# A nanobody against a DUF721 domain-containing protein

The target is a DUF721 domain-containing protein, or possibly one domain of it, from the Bacteroidota/Chlorobiota group. The binding site is almost entirely helical and mixes hydrophobic, polar and charged side chains. All structures and binding effects here are model predictions, and experiments might show something different.

Target sequence: MNNNAQSLKQILSQYLKERGLENIVKEVSVPEVWEQMIGDRAAKVTKIIRFDNRQLIVEVSSPVWRTELRLRSEDIRAKINKALEGEVVREIIIR

Starting nanobody: QVQLQESGGGLVQPGGSLRLSCAASGTTVSGKAMGWYRQAPGKERELVASIFSRDFTFYAESVEGRFTISRDNVKNTLYLQMNSLKPEDTAMYYCRDLRTDSWGQGTQVTVSS

Computed backbone of the complex, before any changes:
Amino acid sequence: MNNNAQSLKQILSQYLKERGLENIVKEVSVPEVWEQMIGDRAAKVTKIIRFDNRQLIVEVSSPVWRTELRLRSEDIRAKINKALEGEVVREIIIR
Amino acid sequence: QVQLQESGGGLVQPGGSLRLSCAASGTTVSGKAMGWYRQAPGKERELVASIFSRDFTFYAESVEGRFTISRDNVKNTLYLQMNSLKPEDTAMYYCRDLRTDSWGQGTQVTVSS
């Protein structure tokens, strides 16, 4: 069987490319899913600073909502990852 | 500017099915974050299902496995297929453009034996 080791390498390379492409699509979707999960009222006082390295960093201008979102952060992370079908967000940092 | 019009509601027996439609004008449903919400009498409006700009979906736990959100970009219409309907699904159903915060006027779904 000609090039058996190279064929496996090509299959794995294609698989990784597809996974990398899917990861990018999931990552760019994080902001809109976050806004859905926190709800309209929280969204008005929340600003996404950045999402990189699987960390979602947000700024909350209301102390009351900051406390509320910190309490819900693990639930919100789980819902985001469920919607995006993967462990896309590892950590939410609420400042 | 953006107008959303729901249709497809009605009276149905438990275990039945309905497909809700949301026709959009002044915007497109393609590539947009859209959602279905419902409000039962005396209760707060709740999220039922969302479809995001890249076609990821989210469902409320109470409807997961029974409801399917989808869109037809040619007809510019958002859908909610509702199967295995229960009396608890009785509510006014609204479609929503999540970015512009635009809502339709709603369509009534009543599940009664």

Residues are numbered sequentially along each chain, not by an antibody scheme. The starting design meets the target largely through CDR2, along with framework and CDR3 residues. Each candidate is made from the running best and compared with it.

## CDR1 and CDR2 along the helices

What does G31D do in CDR1? Computed binding goes down sharply. The binder's Gly31 has no steady target contact at this stage, so contacts do not explain why the candidate lacks a reliable pose. The loop may need glycine's flexibility or small size.

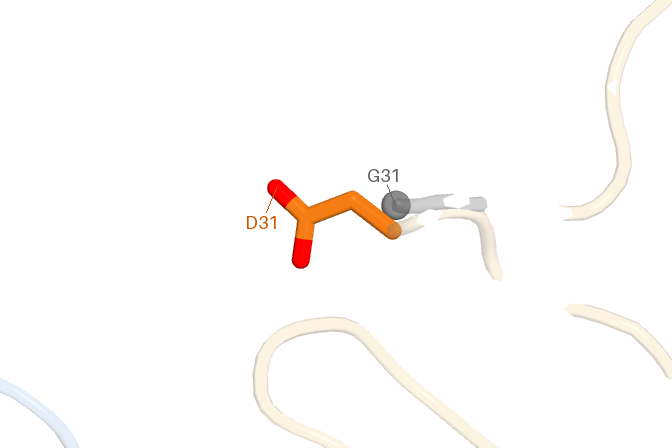
G31D, with no target residue near enough to draw; close-ups show the old side chain in gray, the new one in orange and target residues in blue. Here and below, any dashes link polar atoms that lie close in one sampled model; some don't hold up in repeat predictions, and the text doesn't count them.

How does R54K fare in CDR2? It is predicted to be very damaging. The binder's Arg54 rests against the target's Val25 and Val28, whereas lysine yields no dependable pose. Both are positively charged, so arginine's broad, flat end may be what suits these valines better.

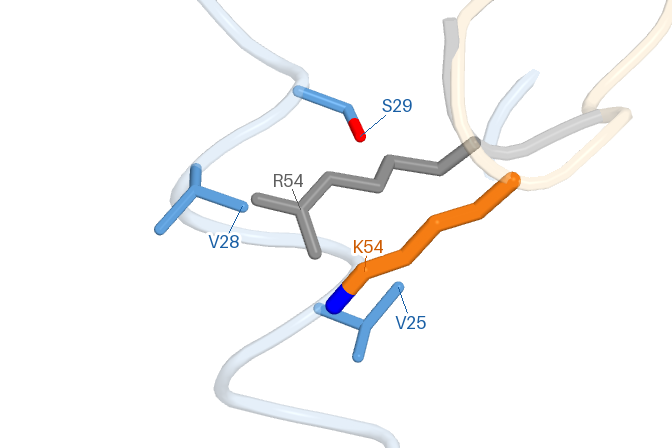
R54K beside the target's Val25, Val28 and Ser29.

What happens when R54Y and F58A are made together in CDR2? The modelled interaction gets stronger, and this candidate becomes the running best. The binder's Tyr54 covers the same two valines, plausibly a better setting for a ring than for a charge. Its Phe58 lay against the target's Met37, Lys79 and Ala83, while Ala58 only grazes Met37 and Ala83. The pose shifts, and the binder's Tyr37 loses a hydrogen bond to the target's Gln36. This candidate alone cannot apportion credit between the edits.

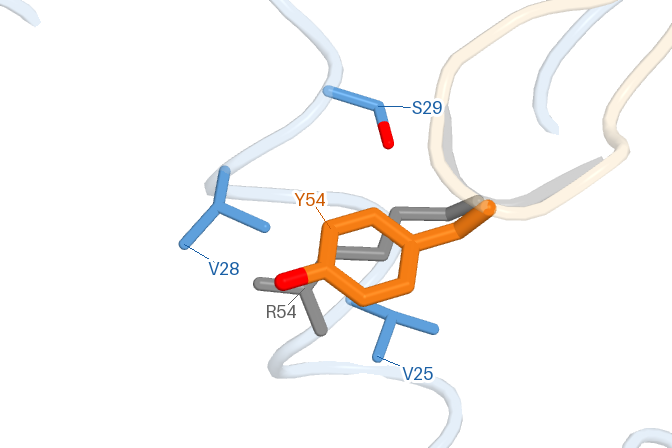
R54Y with the target's Val25, Val28 and Ser29.

What comes of A33H in CDR1? Computed binding goes up, and the edit is carried forward. The binder's Ala33 hardly reaches the target's Glu32, but histidine sits against both Glu32 and Gln36 and hydrogen-bonds to the latter. A polar ring seems well suited to filling this polar gap. Elsewhere, the binder's Phe56 gains contact with the target's Glu85, and its Leu98 leaves Gln36.

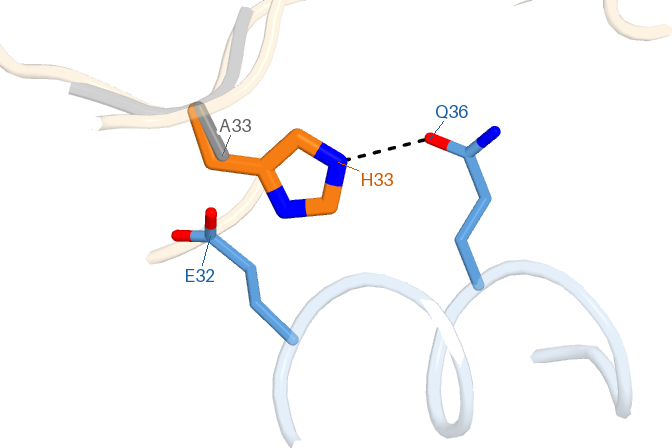
A33H with the target's Glu32 and Gln36.

## The loop margins and the valine patch

How does pairing T28L in CDR1 with D55H in CDR2 turn out? The modelled interaction gets much weaker, with no trustworthy pose. The binder's Thr28 has no steady contact and its Asp55 merely brushes the target's Gln10. Such sparse contacts explain little, and neither edit can be singled out.

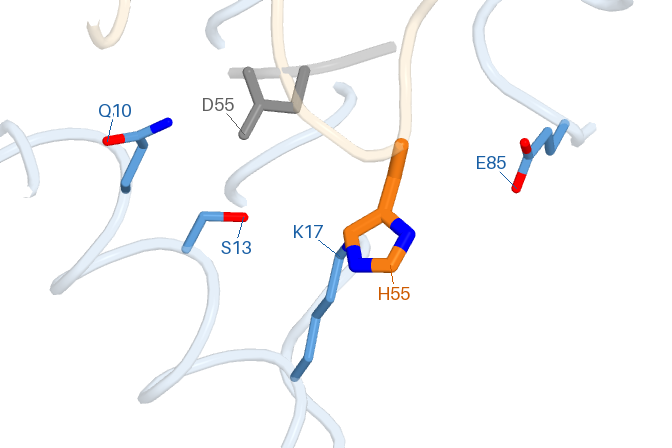
D55H near the target's Gln10, Ser13, Lys17 and Glu85.

What about S53Y with D55L, both in CDR2? Computed binding drops steeply, and no convincing pose emerges. The binder's Ser53 hydrogen-bonds to the target's Glu32 through both backbone and side chain, an arrangement that bulky tyrosine could disrupt. However, this pair and the previous one both remove Asp55, which may matter despite its faint contact.

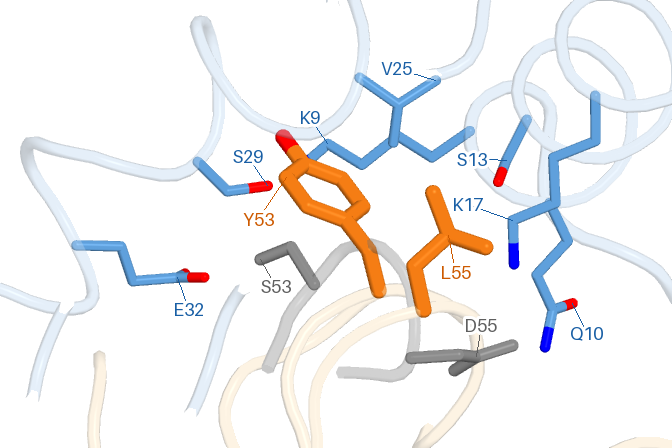
S53Y and D55L among target residues including Lys9, Gln10, Ser13 and Glu32.

What does Y54R, a return to the starting residue, do? It is predicted to be highly damaging. The binder's Tyr54 now lies against the target's Lys9 as well as Val25 and Val28, and arginine gives no reliable pose. A positive charge near Lys9 may be unfavorable. Arginine was workable at the start, though, so its effect probably depends on the rest of the binder, which now carries His33 and Ala58.

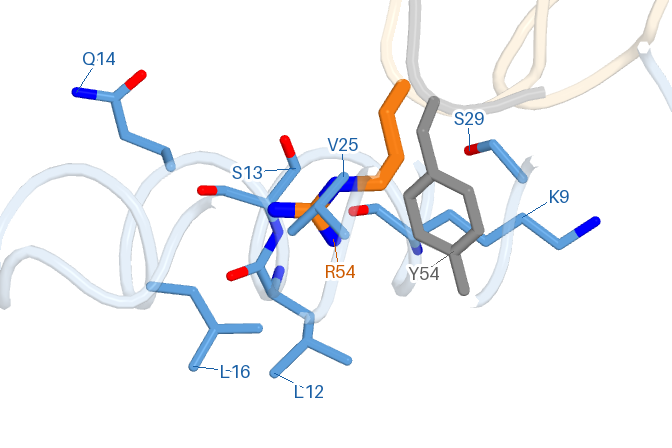
Y54R near target residues including Lys9, Ser13, Val25 and Ser29.

What is the effect of T57S in CDR2? The modelled interaction gets far weaker, and the pose becomes uncertain. The binder's Thr57 only skims the target's Ala83, so contacts offer no clear reason. Threonine's branched side chain may help hold the local backbone in shape.

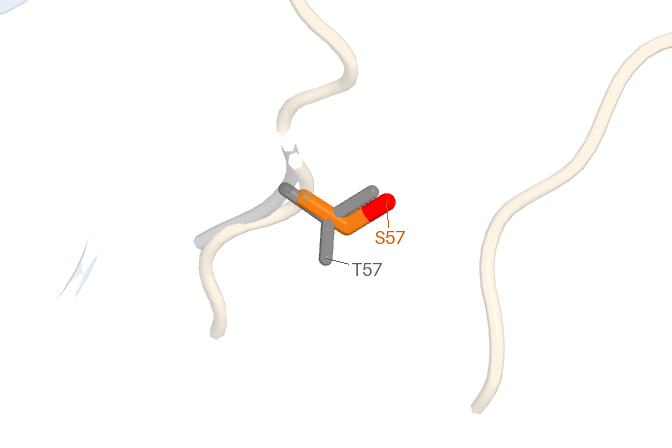
T57S, with no target residue close enough to draw.

## Around the target's Glu32, Gln36 and Met37

How does F52M perform in CDR2? Computed binding goes down a long way. The binder's Phe52 spans the target's Glu32, Val33 and Gln36, while methionine keeps only the first two. A flexible chain probably covers this surface less well than a flat ring. The binder's Phe56 also trades the target's Glu85 for Ser29, and its Ser30 gains a hydrogen bond to Gln10, evidently without making up the loss.

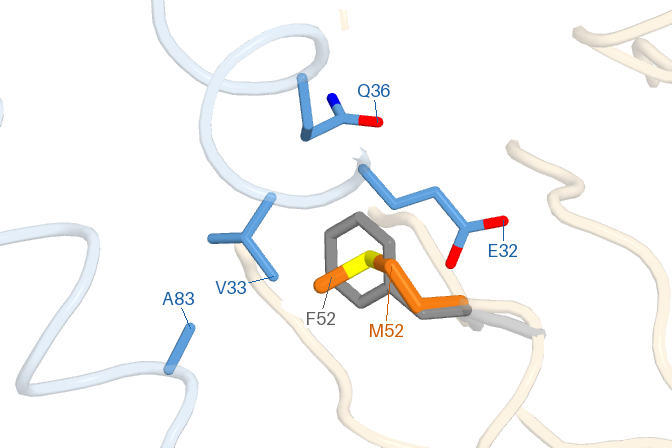
F52M with the target's Glu32, Val33, Gln36 and Ala83.

What follows from A58F, which restores the starting residue in CDR2? It is predicted to be advantageous and joins the running best. Where the binder's Ala58 makes only glancing contact, phenylalanine settles against the target's Met37, Lys79 and Ala83, probably using the hydrocarbon stretch of the lysine. This suggests that the earlier paired gain came from R54Y in spite of F58A, although His33 has arrived since.

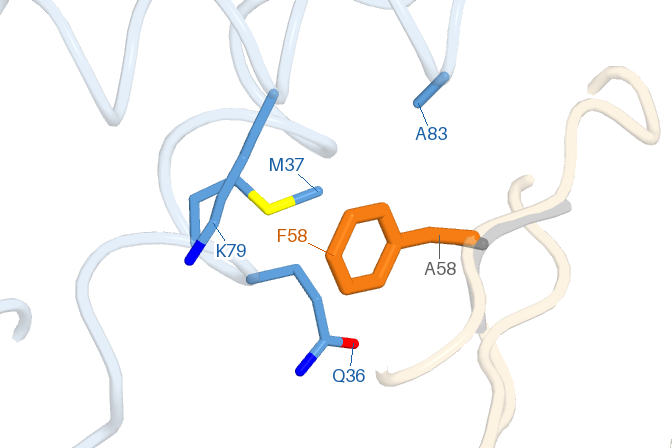
A58F with the target's Gln36, Met37, Lys79 and Ala83.

What does S53T change in CDR2? Computed binding stays about level, and the running best keeps serine. Threonine also has a hydroxyl and preserves both hydrogen bonds to the target's Glu32. The binder's Tyr54 loses contact with the target's Lys9, at no apparent net cost.

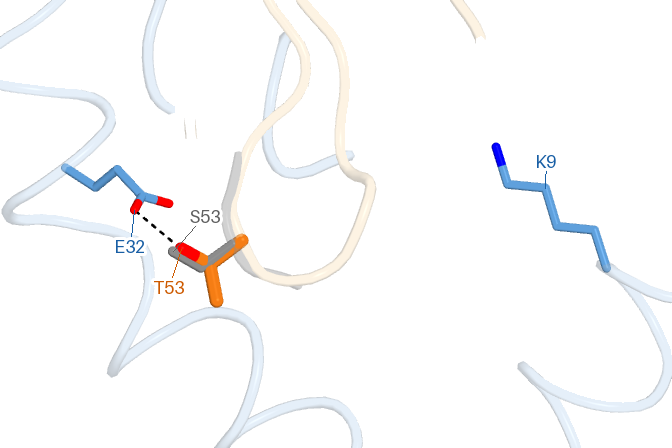
S53T with the target's Lys9 and Glu32.

And S50H, at the base of CDR2? The modelled interaction gets substantially weaker. Like the binder's Ser50, histidine touches and hydrogen-bonds to the target's Gln36, but its neighbors suffer. The binder's His33 loses its own hydrogen bond to Gln36, its Leu47 loses contact there, and its Phe56 leaves the target's Glu85. The larger ring probably crowds a spot that several side chains share.

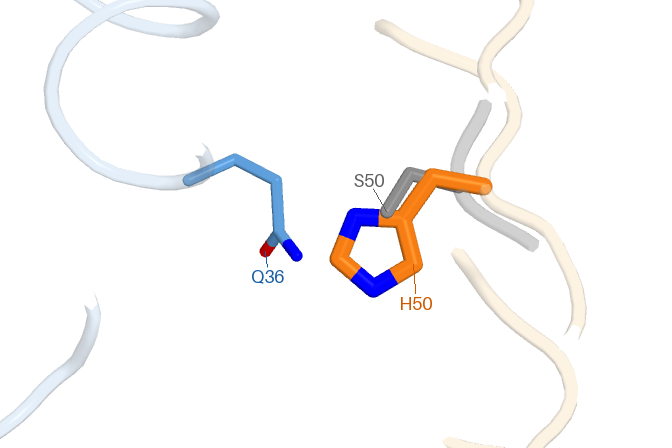
S50H with the target's Gln36.

## The CDR2 rings and the CDR1 edge

What happens with Y54G in CDR2? Computed binding goes down. The binder's Tyr54 by now reaches the target's Lys9, Ser13, Val25 and Val28, while glycine scarcely meets Val25 and Ser29. Removing the ring presumably leaves this patch uncovered.

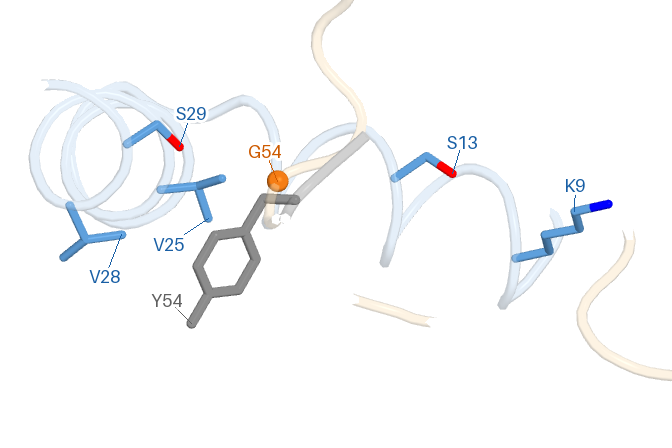
Y54G with the target's Lys9, Ser13, Val25, Val28 and Ser29.

How does T28D fare in CDR1? It is predicted to be tolerated, with no real gain, and is not kept. The binder's Thr28 brushes the target's Gln6, and aspartate brushes Asn3 instead. A position so far out on the rim can probably leave a charge exposed to water.

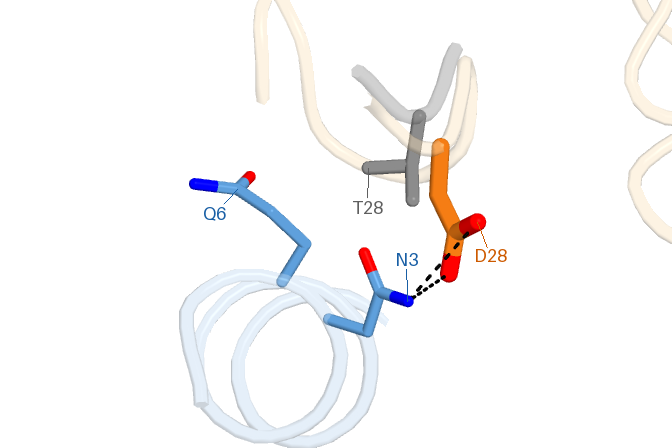
T28D near the target's Asn3 and Gln6.

What does F56A do in CDR2? The modelled interaction gets much weaker. The binder's Phe56 bridges the target's Val25, Lys26, Leu84 and Glu85, two stretches far apart in sequence. Alanine retains only slight contact with Ala83 and Leu84, and appears too short to span the gap.

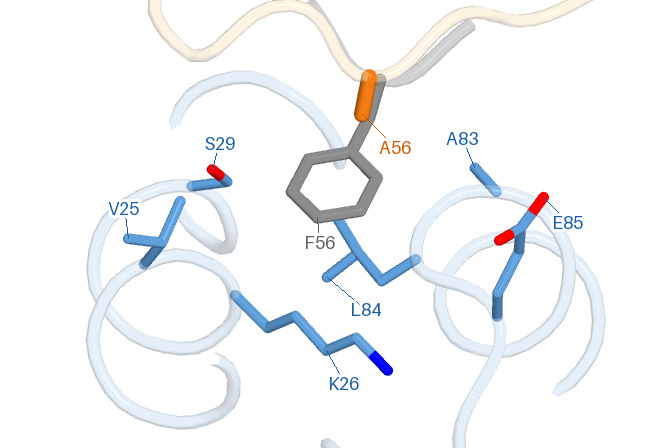
F56A among target residues including Val25, Lys26, Leu84 and Glu85.

What comes of F52Y, also in CDR2? This edit is predicted to be severely damaging. Unlike the binder's Phe52, tyrosine contacts the target's Glu32 and Val33 without Gln36. The pose shifts, and the binder's Phe56 loses the target's Glu85. Methionine incurred the same losses, which suggests that the site needs phenylalanine's particular shape and has little room for an added hydroxyl.

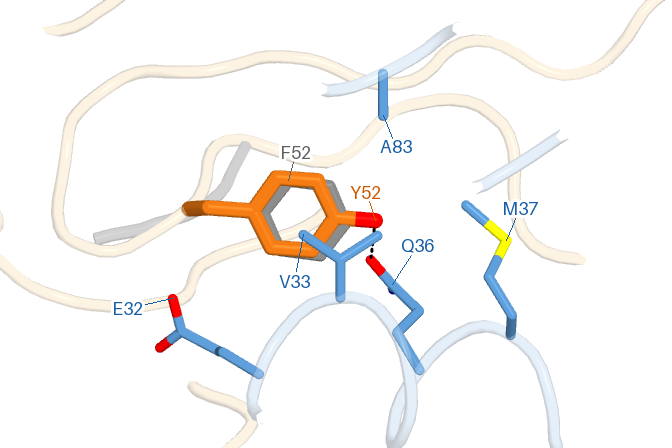
F52Y with the target's Glu32, Val33, Gln36, Met37 and Ala83.

How does S30V turn out in CDR1? Computed binding is essentially unchanged, so serine stays. The binder's Ser30 lightly touches the target's Gln6 and Gln10, while valine rests against Ser7. A small hydrophobic contact on this polar edge seems to add little.

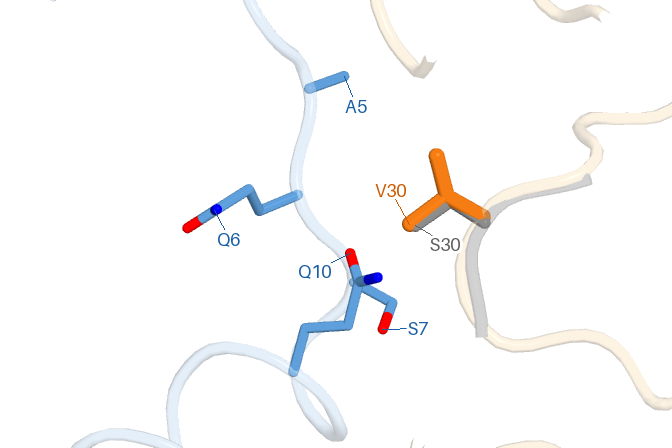
S30V near the target's Ala5, Gln6, Ser7 and Gln10.

## The whole interface

The best design overall is the one reached with A58F, and it differs from the start only by A33H and R54Y. Its modelled interaction is far stronger than the starting design's, and its interface is predicted with confidence.

Final nanobody: QVQLQESGGGLVQPGGSLRLSCAASGTTVSGKHMGWYRQAPGKERELVASIFSYDFTFYAESVEGRFTISRDNVKNTLYLQMNSLKPEDTAMYYCRDLRTDSWGQGTQVTVSS

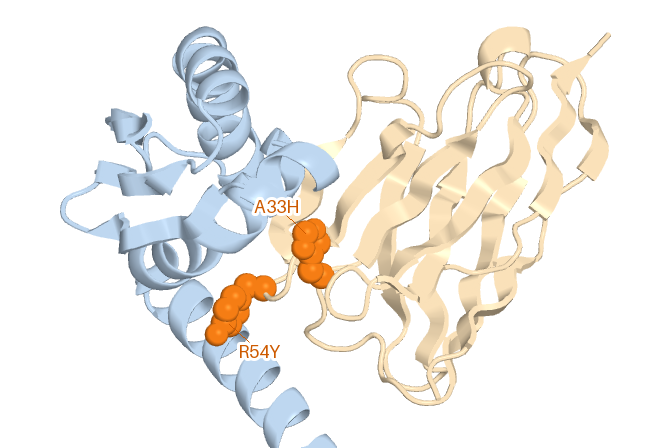
The final complex, with the target in pale blue, the binder in pale orange and side chains that differ from the start as orange spheres.

The predictions favor an aromatic CDR2. The binder's Phe52 covers the target's Glu32, Val33 and Gln36, and its Tyr54 lies over Lys9, Ser13, Val25 and Val28. Its Phe56 links the target's Val25 and Lys26 to Leu84 and Glu85, while its Phe58 covers Met37, Lys79 and Ala83.

They also favor well-fitted polar groups. The target's Gln36 makes hydrogen bonds with the binder's His33, Tyr37 and small Ser50, with the binder's Leu47 alongside. The target's Glu32 suits serine or threonine at binder position 53, and its Lys9 bonds to the backbone of the binder's Gly31. Salt bridges, whose contribution is untested, join the binder's Glu64 and Arg96 to the target's Lys82 and Asp40, respectively.

In the binder, the predictions argue against shrinking the rings, putting methionine or tyrosine at 52, placing a positive charge at 54 or crowding position 50. They favor keeping Gly31, Thr57 and, less certainly, Asp55. Positions 28 and 30 allow some variation, with no predicted gain.